Researcher: How does a nanobody grip a surface where small hydrophobic side chains, polar groups and stretches of backbone lie side by side? Whatever it covers loses contact with water, and buried polar groups need new partners. The target is a bacterial fluoroacetyl-CoA-specific thioesterase-like domain-containing protein.

Target sequence: MDIEPGATAEVSTTVTPDRTADAMGNTGVLVLATPFLIGLLENAAHAVLAPHLPPGAGTVGTMVEMKHLAATPVGMKVRAKATLLETDGKRFLFGVEAWDDRDKVAEGRHERVLAPDIQKLVARAMKKAAV

Starting nanobody: QVQLVETGGGLVQPGGSLRLSCAASGFNISDHSFGWARQVPGKGLEWVSYIFSDGSTAYQDSVKGRFTISRDNAKSTVYLQMNSLKPEDTAVYYCATERSGGGSAYGPESWGQGTQVTVSS

Folding the sequences together gives this model.
Amino acid sequence: MDIEPGATAEVSTTVTPDRTADAMGNTGVLVLATPFLIGLLENAAHAVLAPHLPPGAGTVGTMVEMKHLAATPVGMKVRAKATLLETDGKRFLFGVEAWDDRDKVAEGRHERVLAPDIQKLVARAMKKAAV
Amino acid sequence: QVQLVETGGGLVQPGGSLRLSCAASGFNISDHSFGWARQVPGKGLEWVSYIFSDGSTAYQDSVKGRFTISRDNAKSTVYLQMNSLKPEDTAVYYCATERSGGGSAYGPESWGQGTQVTVSS
Repeated sequence: MDIEPGATAEVSTTVTPDRTADAMGNTGVLVLATPFLIGLLENAAHAVLAPHLPPGAGTVGTMVEMKHLAATPVGMKVRAKATLLETDGKRFLFGVEAWDDRDKVAEGRHERVLAPDIQKLVARAMKKAAV
Repeated sequence: QVQLVETGGGLVQPGGSLRLSCAASGFNISDHSFGWARQVPGKGLEWVSYIFSDGSTAYQDSVKGRFTISRDNAKSTVYLQMNSLKPEDTAVYYCATERSGGGSAYGPESWGQGTQVTVSS
């Protein structure tokens, strides 16, 4: 991998009703659900790595350490940024942050690990479910 | 068989607009992410924008506020709306796709043939 610490990417989305805590069973809580915010942070980390991945390779998340600092209502935009902090070419540790229009809504760390043959990893996981 | 076909390139004056289309066939695009990349003659390939299967988007800093990526899963098409075009946006633009499932990431599986965008007075 030809990527260096300090590389960044930012992703954004607008909060839709289907990505709220209400949609996850917390009736009436019409704000961005923590699991979807985690997904957005992971997408930011992907956006750092994806241009550098060889064919057939992928990465898998191995750690998420995040504080969800503020609620973001339906209709508001959220931006998530990942910054590569450390790598040995196989493990990638990111600093992650997110904001809406008014507040910082997340901060933390995220680790991804190179999976040189992602289909092999999936096949092994599927075997566990079969017997 | 996965196929991507870019259209919508052309010659435009500075300040003008173009809309690129990436028509996808041979797969269900709803579980895929898409990227636009561009190649300036004599330079390497640089990414421009991503759209993830969940609809979240990313942009290179030089195009933020001017370019908008979008997708229409029913038409199996990804778009790049390019406004306020500058001479430095001149390049061949490529669409690429990859499988994206939650937190997993892959390199591009398939590329289109490219479409030329030229911004010149």

Modeller: All structures and outcomes here are computed, and none is measured. Numbering is sequential along each chain, with no antibody scheme. At the start, the binder's CDR2 loop lies against the target's Val11, Ser12 and Asn43, while its CDR3 reaches the target's His46, Thr59 and Ile118.

Researcher: Each step mutates the best design so far, initially this one. What does tyrosine in place of Asp54, in CDR2, do?

Modeller: Predicted affinity is far lower. Asp54 hydrogen-bonds to the target's Asn43 and, through backbone, to its Arg19. The variant has no reliable pose, so I can only infer that a bulky ring suits this polar spot poorly.

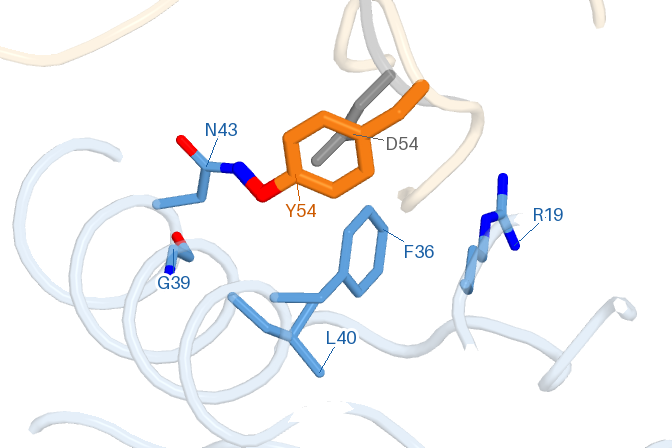
Tyrosine in place of Asp54 near the target's Arg19 and Asn43, with the old side chain gray, the new one orange and target residues blue. Dashes in these pictures mark polar contacts in a single prediction; the description keeps to bonds found in a majority of the models.

Researcher: What about glutamate in place of Asp54, with aspartate in place of Gly107 and serine in place of Pro108 in CDR3?

Modeller: That is a large predicted loss, with no dependable pose. Glutamate keeps the charge but may overreach the target's Asn43. Gly107 pairs backbones with the target's Ala57, and Pro108 grazes its Ala50, so either CDR3 mutation could also contribute.

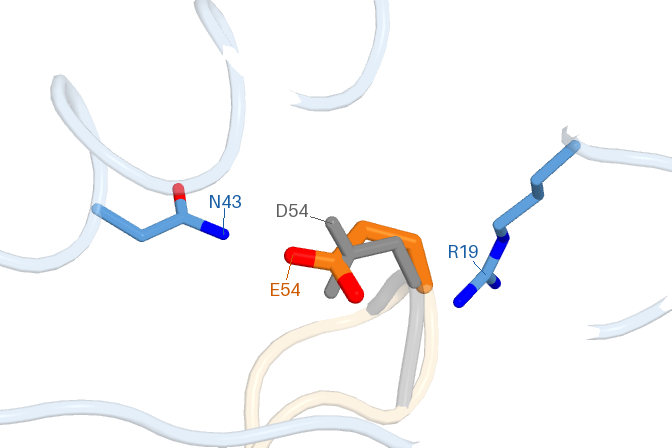
Glutamate in place of Asp54, with the target's Arg19 and Asn43.

Researcher: And valine in place of Gly102, in CDR3?

Modeller: Predicted binding is about the same. Neither residue makes steady contact with the target, which probably explains the indifference. The starting design stays.

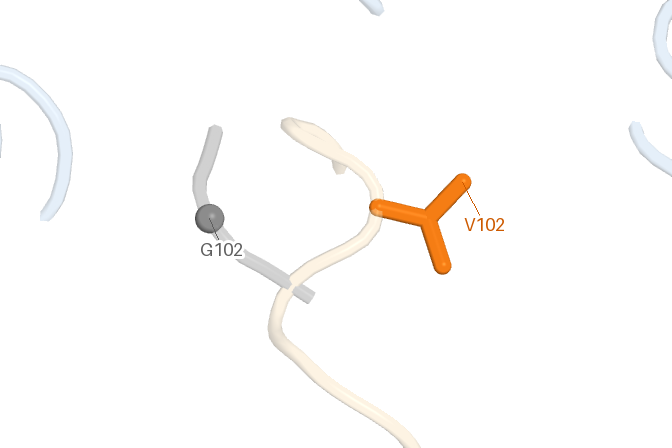
Valine in place of Gly102, with no target residue near enough to draw.

Researcher: Suppose CDR3 takes glycine in place of Ser104, phenylalanine in place of Tyr106 and phenylalanine in place of Gly107.

Modeller: These are expected to enhance affinity, and all carry forward. Where Ser104 only brushed the target, Gly104 hydrogen-bonds through its backbone to the target's Arg112 and the backbone of its Gly61. Phe106 packs against the target's His46 and Arg112 and pairs backbones with its Thr59, as the binder's Ala105 did before.

Phe107 gives up the bond to the target's Ala57 but takes over from Tyr106 against its Ile118, while the binder's Pro108 settles on that alanine. The loop appears to slide by one residue, perhaps helped by glycine's flexibility, though no mutation can be credited alone.

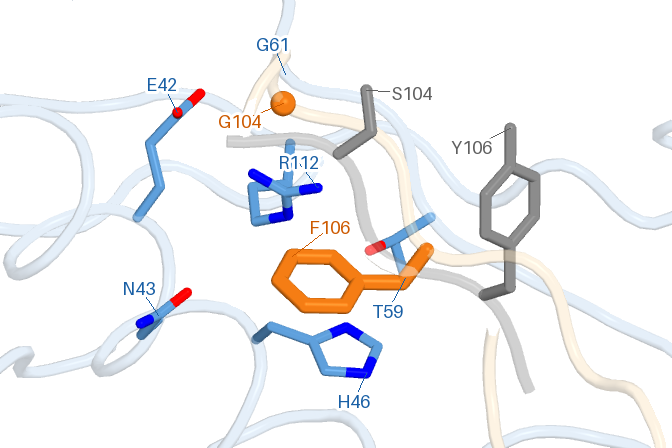
Phenylalanine in place of Tyr106 and glycine in place of Ser104, with the target's His46, Thr59, Gly61 and Arg112.

Researcher: From there, what of tyrosine in place of Ser56 in CDR2, glutamine in place of Phe106 and leucine in place of Phe107?

Modeller: Predicted binding is much weaker, and the pose is uncertain. Ser56 hydrogen-bonds to the target's Asn43, a reach that tyrosine would probably overshoot. Both rings that pack against the target from CDR3 also go, so the cause is unresolved.

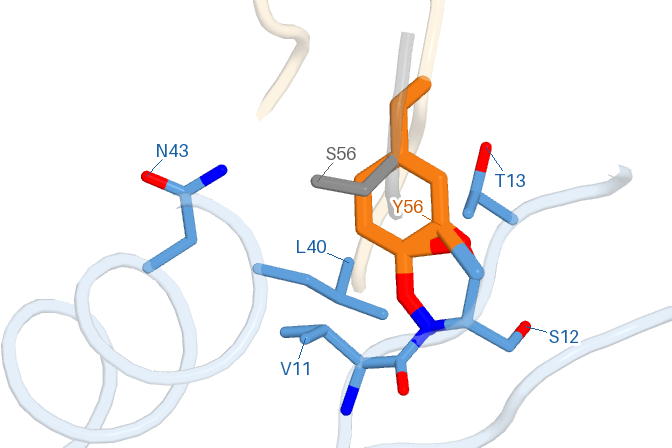
Tyrosine in place of Ser56, beside the target's Val11, Ser12 and Asn43.

Researcher: How does tyrosine in place of Asp54 fare alongside the new CDR3?

Modeller: It is again expected to hurt badly. Asp54 still bonds to the target's Asn43 in the best design so far, and the variant finds no convincing pose. The altered CDR3 apparently cannot compensate.

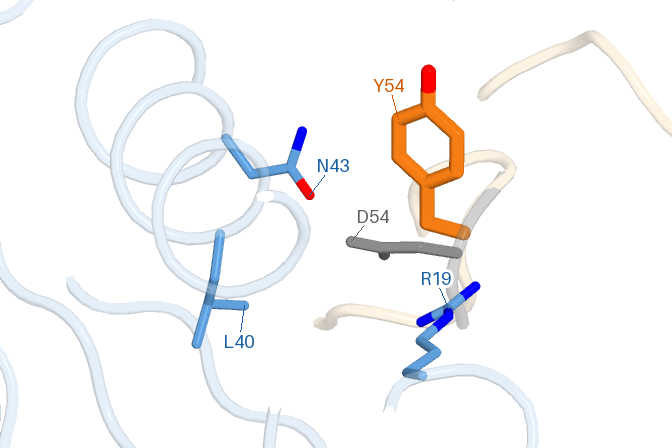
Tyrosine in place of Asp54, near the target's Arg19, Leu40 and Asn43.

Researcher: Consider leucine in place of Asp54, aspartate in place of Glu98 and alanine in place of Gly102.

Modeller: Predicted affinity is much lower, with no trustworthy pose. Leucine's side chain cannot hydrogen-bond to the target's Asn43. Glu98, in CDR3, bonds to and packs against the target's His46, which the shorter aspartate may not reach. Gly102 has no steady contact to lose.

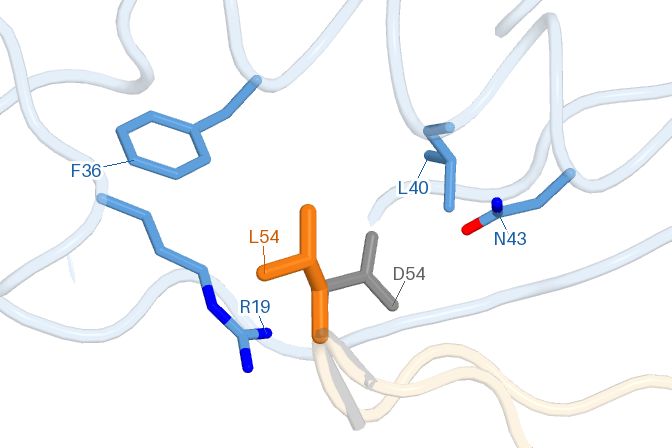
Leucine in place of Asp54, with the target's Arg19, Leu40 and Asn43.

Researcher: What happens with threonine in place of Ser53 and glycine in place of Thr57, both in CDR2, plus tryptophan in place of Phe107?

Modeller: The result is a large predicted loss, and no pose can be relied on. Ser53 has no lasting target contact, but Thr57 pairs backbones with the target's Ser12. Glycine could loosen that pairing, or tryptophan could crowd the target's Ile118.

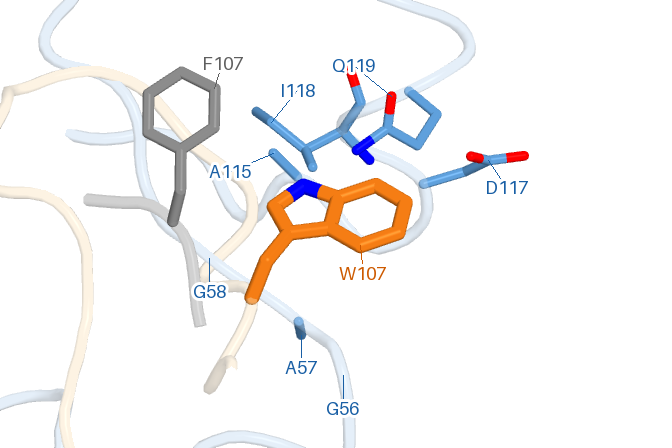
Tryptophan in place of Phe107, among the target's Ala57, Ile118 and Gln119.

Researcher: And isoleucine in place of Phe52, in CDR2, by itself?

Modeller: That is expected to reduce affinity sharply. Phe52 lies against the target's Val11 and Asn43, and the variant has no settled pose. Isoleucine is hydrophobic too, so the ring's size and flat shape probably matter.

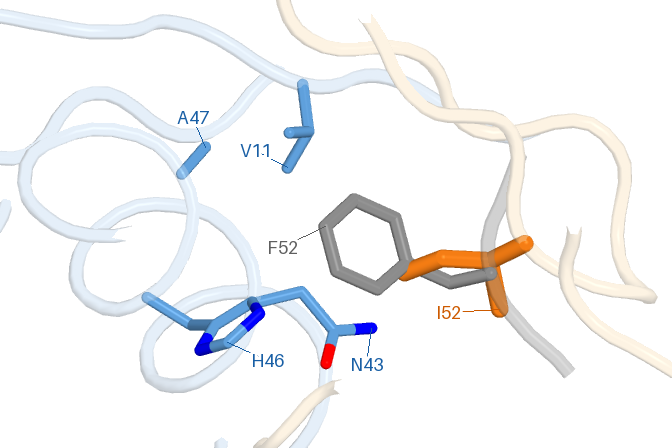
Isoleucine in place of Phe52, with the target's Val11, Asn43 and His46.

Researcher: What about leucine in place of Phe52, glutamine in place of Gly103 and alanine in place of Pro108?

Modeller: Predicted binding is far weaker, without a credible pose. Losing the ring against the target's Val11 may be enough. Pro108 also stiffens CDR3 and rests on the target's Gly56 and Ala57, whereas Gly103 has no regular contact.

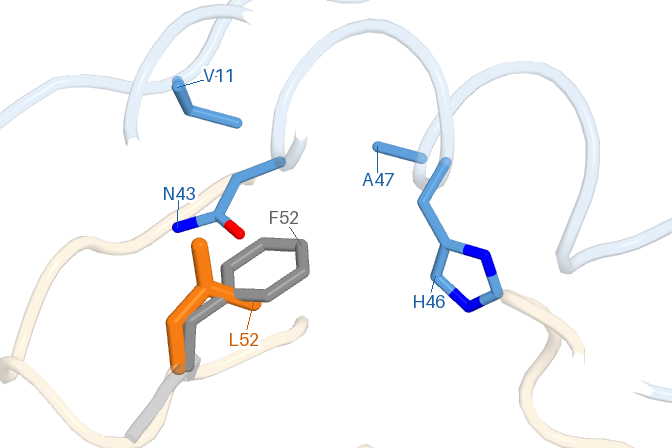
Leucine in place of Phe52, beside the target's Val11, Asn43 and Ala47.

Researcher: Take threonine in place of Asp54, lysine in place of Glu98 and leucine in place of Gly102.

Modeller: Together they are expected to hurt greatly, and the pose is doubtful. Threonine lacks the carboxylate that faces the target's Asn43, and lysine reverses the charge beside its His46. Position 102, previously out of contact, seems a less likely cause.

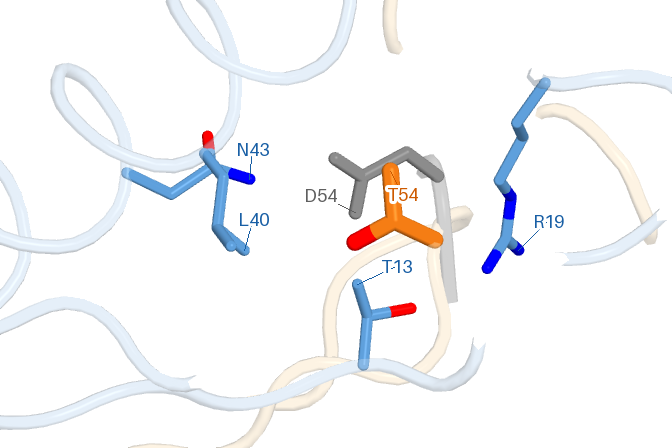
Threonine in place of Asp54, with the target's Thr13, Arg19 and Asn43.

Researcher: What does phenylalanine in place of Gly102 do alone?

Modeller: Predicted affinity is essentially unchanged, so it is not kept. Unlike glycine, the ring reaches the target's Pro35 and Phe36. The contacts don't explain why this extra packing brings no gain.

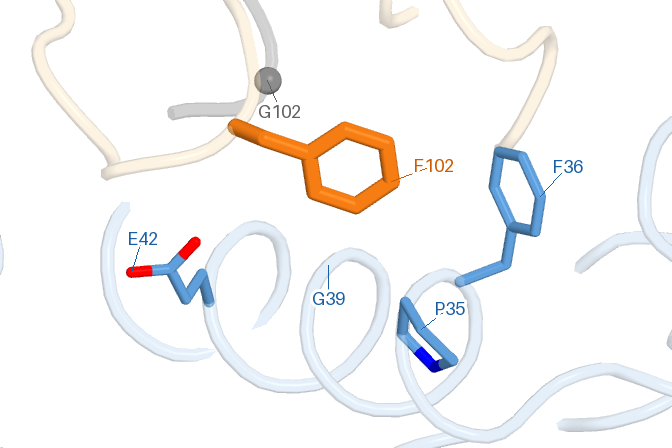
Phenylalanine in place of Gly102, near the target's Pro35 and Phe36.

Researcher: And phenylalanine in place of Gly55, glycine in place of Ser56 and valine in place of Gly102?

Modeller: That combination is a large predicted loss, with no clear pose. The serine hydroxyl that can bond to the target's Asn43 disappears. Gly55 only skims the target's Thr13, but may allow a CDR2 turn that phenylalanine would strain. The valine made little difference by itself earlier.

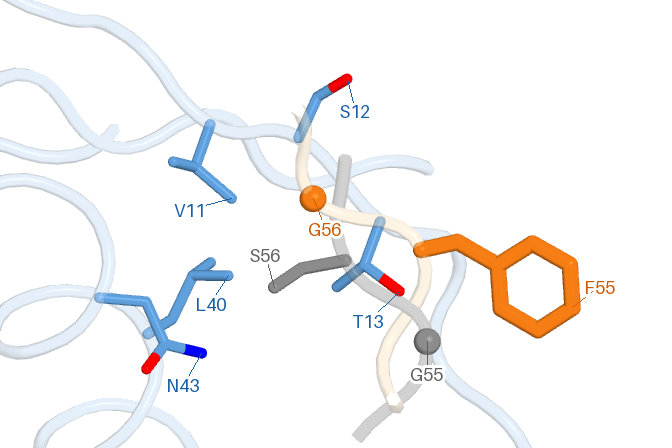
Glycine in place of Ser56 and phenylalanine in place of Gly55, with the target's Thr13, Leu40 and Asn43.

Researcher: How about leucine in place of Phe52, serine in place of Gly104 and methionine in place of Phe107?

Modeller: Predicted affinity is far lower, and the variant cannot be placed with confidence. It removes the rings against the target's Val11 and Ile118, and serine may disturb the backbone pairing with its Gly61. These effects cannot be separated.

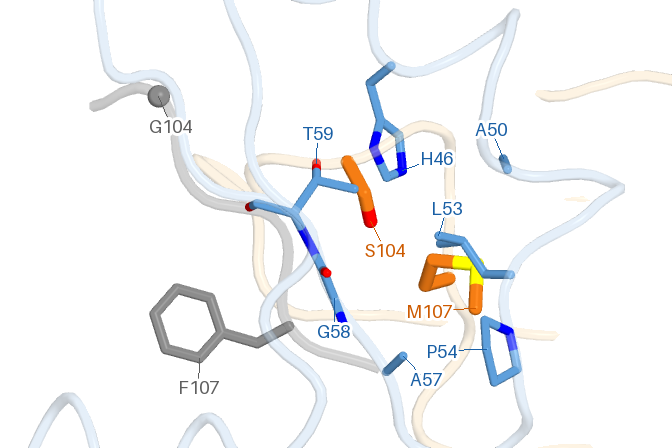
Serine in place of Gly104 and methionine in place of Phe107, with the target's His46, Ala57 and Thr59.

Researcher: What comes of arginine in place of Glu109, in CDR3?

Modeller: Predicted binding is much stronger, making this the best design so far. Glu109 has no steady target contact. Arg109 packs against the target's Ala50 and hydrogen-bonds to the backbone of that residue and of its Leu53, where a helix gives way to a loop. Carbonyl oxygens at a helix end often lack partners, and a long, positive side chain can donate hydrogen bonds that glutamate cannot. That plausibly explains the gain.

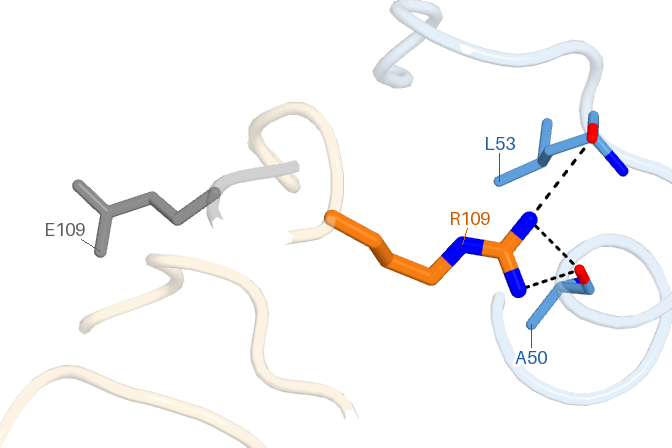
Arginine in place of Glu109, with the target's Ala50 and Leu53.

Researcher: Then what of phenylalanine in place of Tyr50 in CDR2, leucine in place of Phe52 and phenylalanine in place of Arg109?

Modeller: They are expected to reduce affinity severely, leaving no dependable pose. Arginine's bonds to the target backbone go, as does the ring on the target's Val11. Tyr50, which rests on the target's Ala47 and Ala50, loses only a hydroxyl, probably the mildest change.

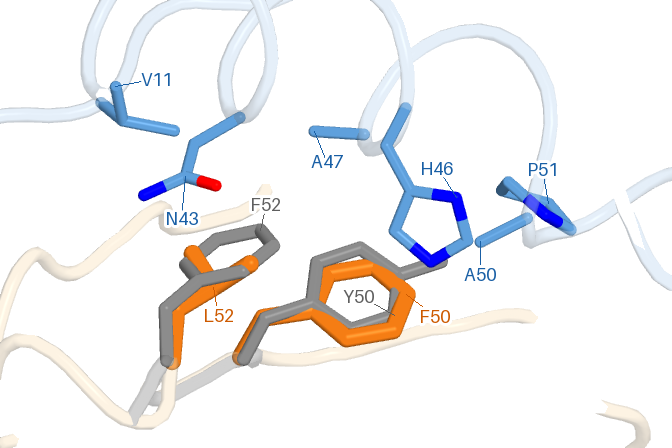
Leucine in place of Phe52 and phenylalanine in place of Tyr50, with the target's Val11, Asn43, Ala47 and Ala50.

Researcher: And methionine in place of Tyr50, serine in place of Gly101 and valine in place of Phe106?

Modeller: This is a predicted gain, and all three are kept. Met50 covers the same target alanines as tyrosine, and position 101 in CDR3 stays out of steady contact. Val106 keeps the packing on the target's His46 and the backbone bond to its Thr59, but leaves its Asn43 and Arg112.

The binder's Phe52 now reaches the target's His46 and Pro108 its Gly58, while Glu98 stops packing on that histidine but keeps its hydrogen bond. Smaller side chains may let the loops settle better, though no single mutation is isolated.

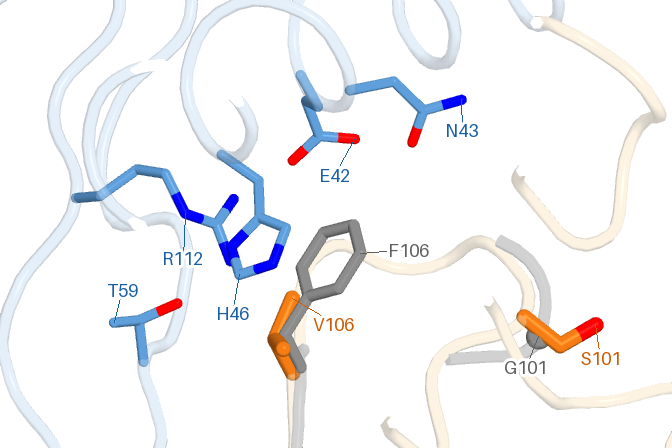
Valine in place of Phe106 and serine in place of Gly101, with the target's His46, Thr59 and Arg112.

Researcher: What about tyrosine in place of Ser56, serine in place of Ala105 and tryptophan in place of Phe107?

Modeller: Predicted binding is much weaker, with no reliable pose. Ala105 makes only glancing contact with the target. The larger rings might crowd the target's Asn43 and Ile118, and each appeared in an earlier predicted loss, but neither is tested alone.

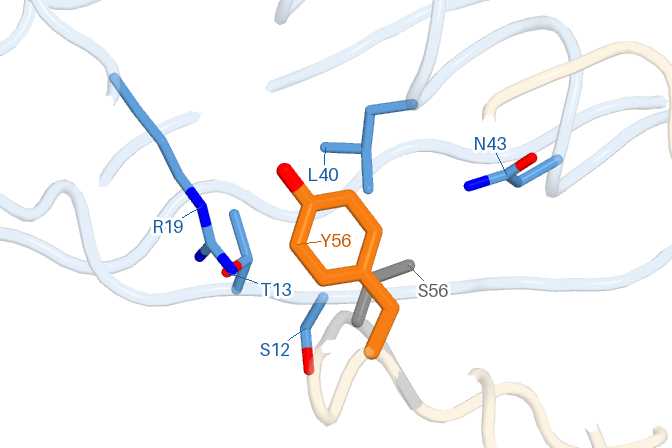
Tyrosine in place of Ser56, near the target's Ser12, Thr13 and Asn43.

Researcher: Which design comes out best overall?

Modeller: The one carrying Met50, Ser101, Gly104, Val106, Phe107 and Arg109. Its predicted affinity is far higher than the starting design's, and its modelled interface is confident.

Final nanobody: QVQLVETGGGLVQPGGSLRLSCAASGFNISDHSFGWARQVPGKGLEWVSMIFSDGSTAYQDSVKGRFTISRDNAKSTVYLQMNSLKPEDTAVYYCATERSSGGGAVFPRSWGQGTQVTVSS

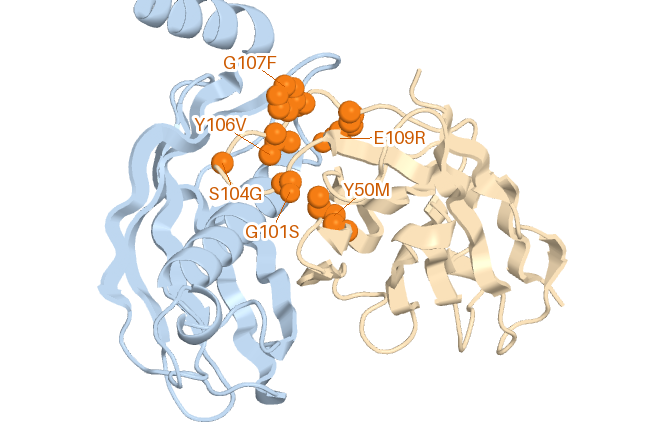
The whole final complex, with the target pale blue, the binder pale orange and side chains that differ from the start as orange spheres.

Researcher: So what does this target want from a binder?

Modeller: In CDR2, the predictions favor a flat aromatic ring at 52 against the target's Val11, Asn43 and His46, and short polar partners for that asparagine, aspartate at 54 and serine at 56. The binder's Thr57 pairs backbones with the target's Ser12, Met50 covers its Ala47 and Ala50, and framework Trp47 rests on its Pro51.

In CDR3, they favor backbone pairing from Gly104 and Val106 to the target's Gly61 and Thr59, Glu98 bonded to its His46, Phe107 against its Ile118, and Pro108 along its Gly56 to Gly58. Arginine at 109, bonding to the backbone of the target's Ala50, gives the clearest predicted gain from one mutation.

They argue against isoleucine at 52 and tyrosine at 54, and extra bulk at 102 brings nothing. Other replacements at 52 and 54, changes at 56 and 98, and swaps of Phe107 also look unfavorable, though that evidence comes only from combined mutations.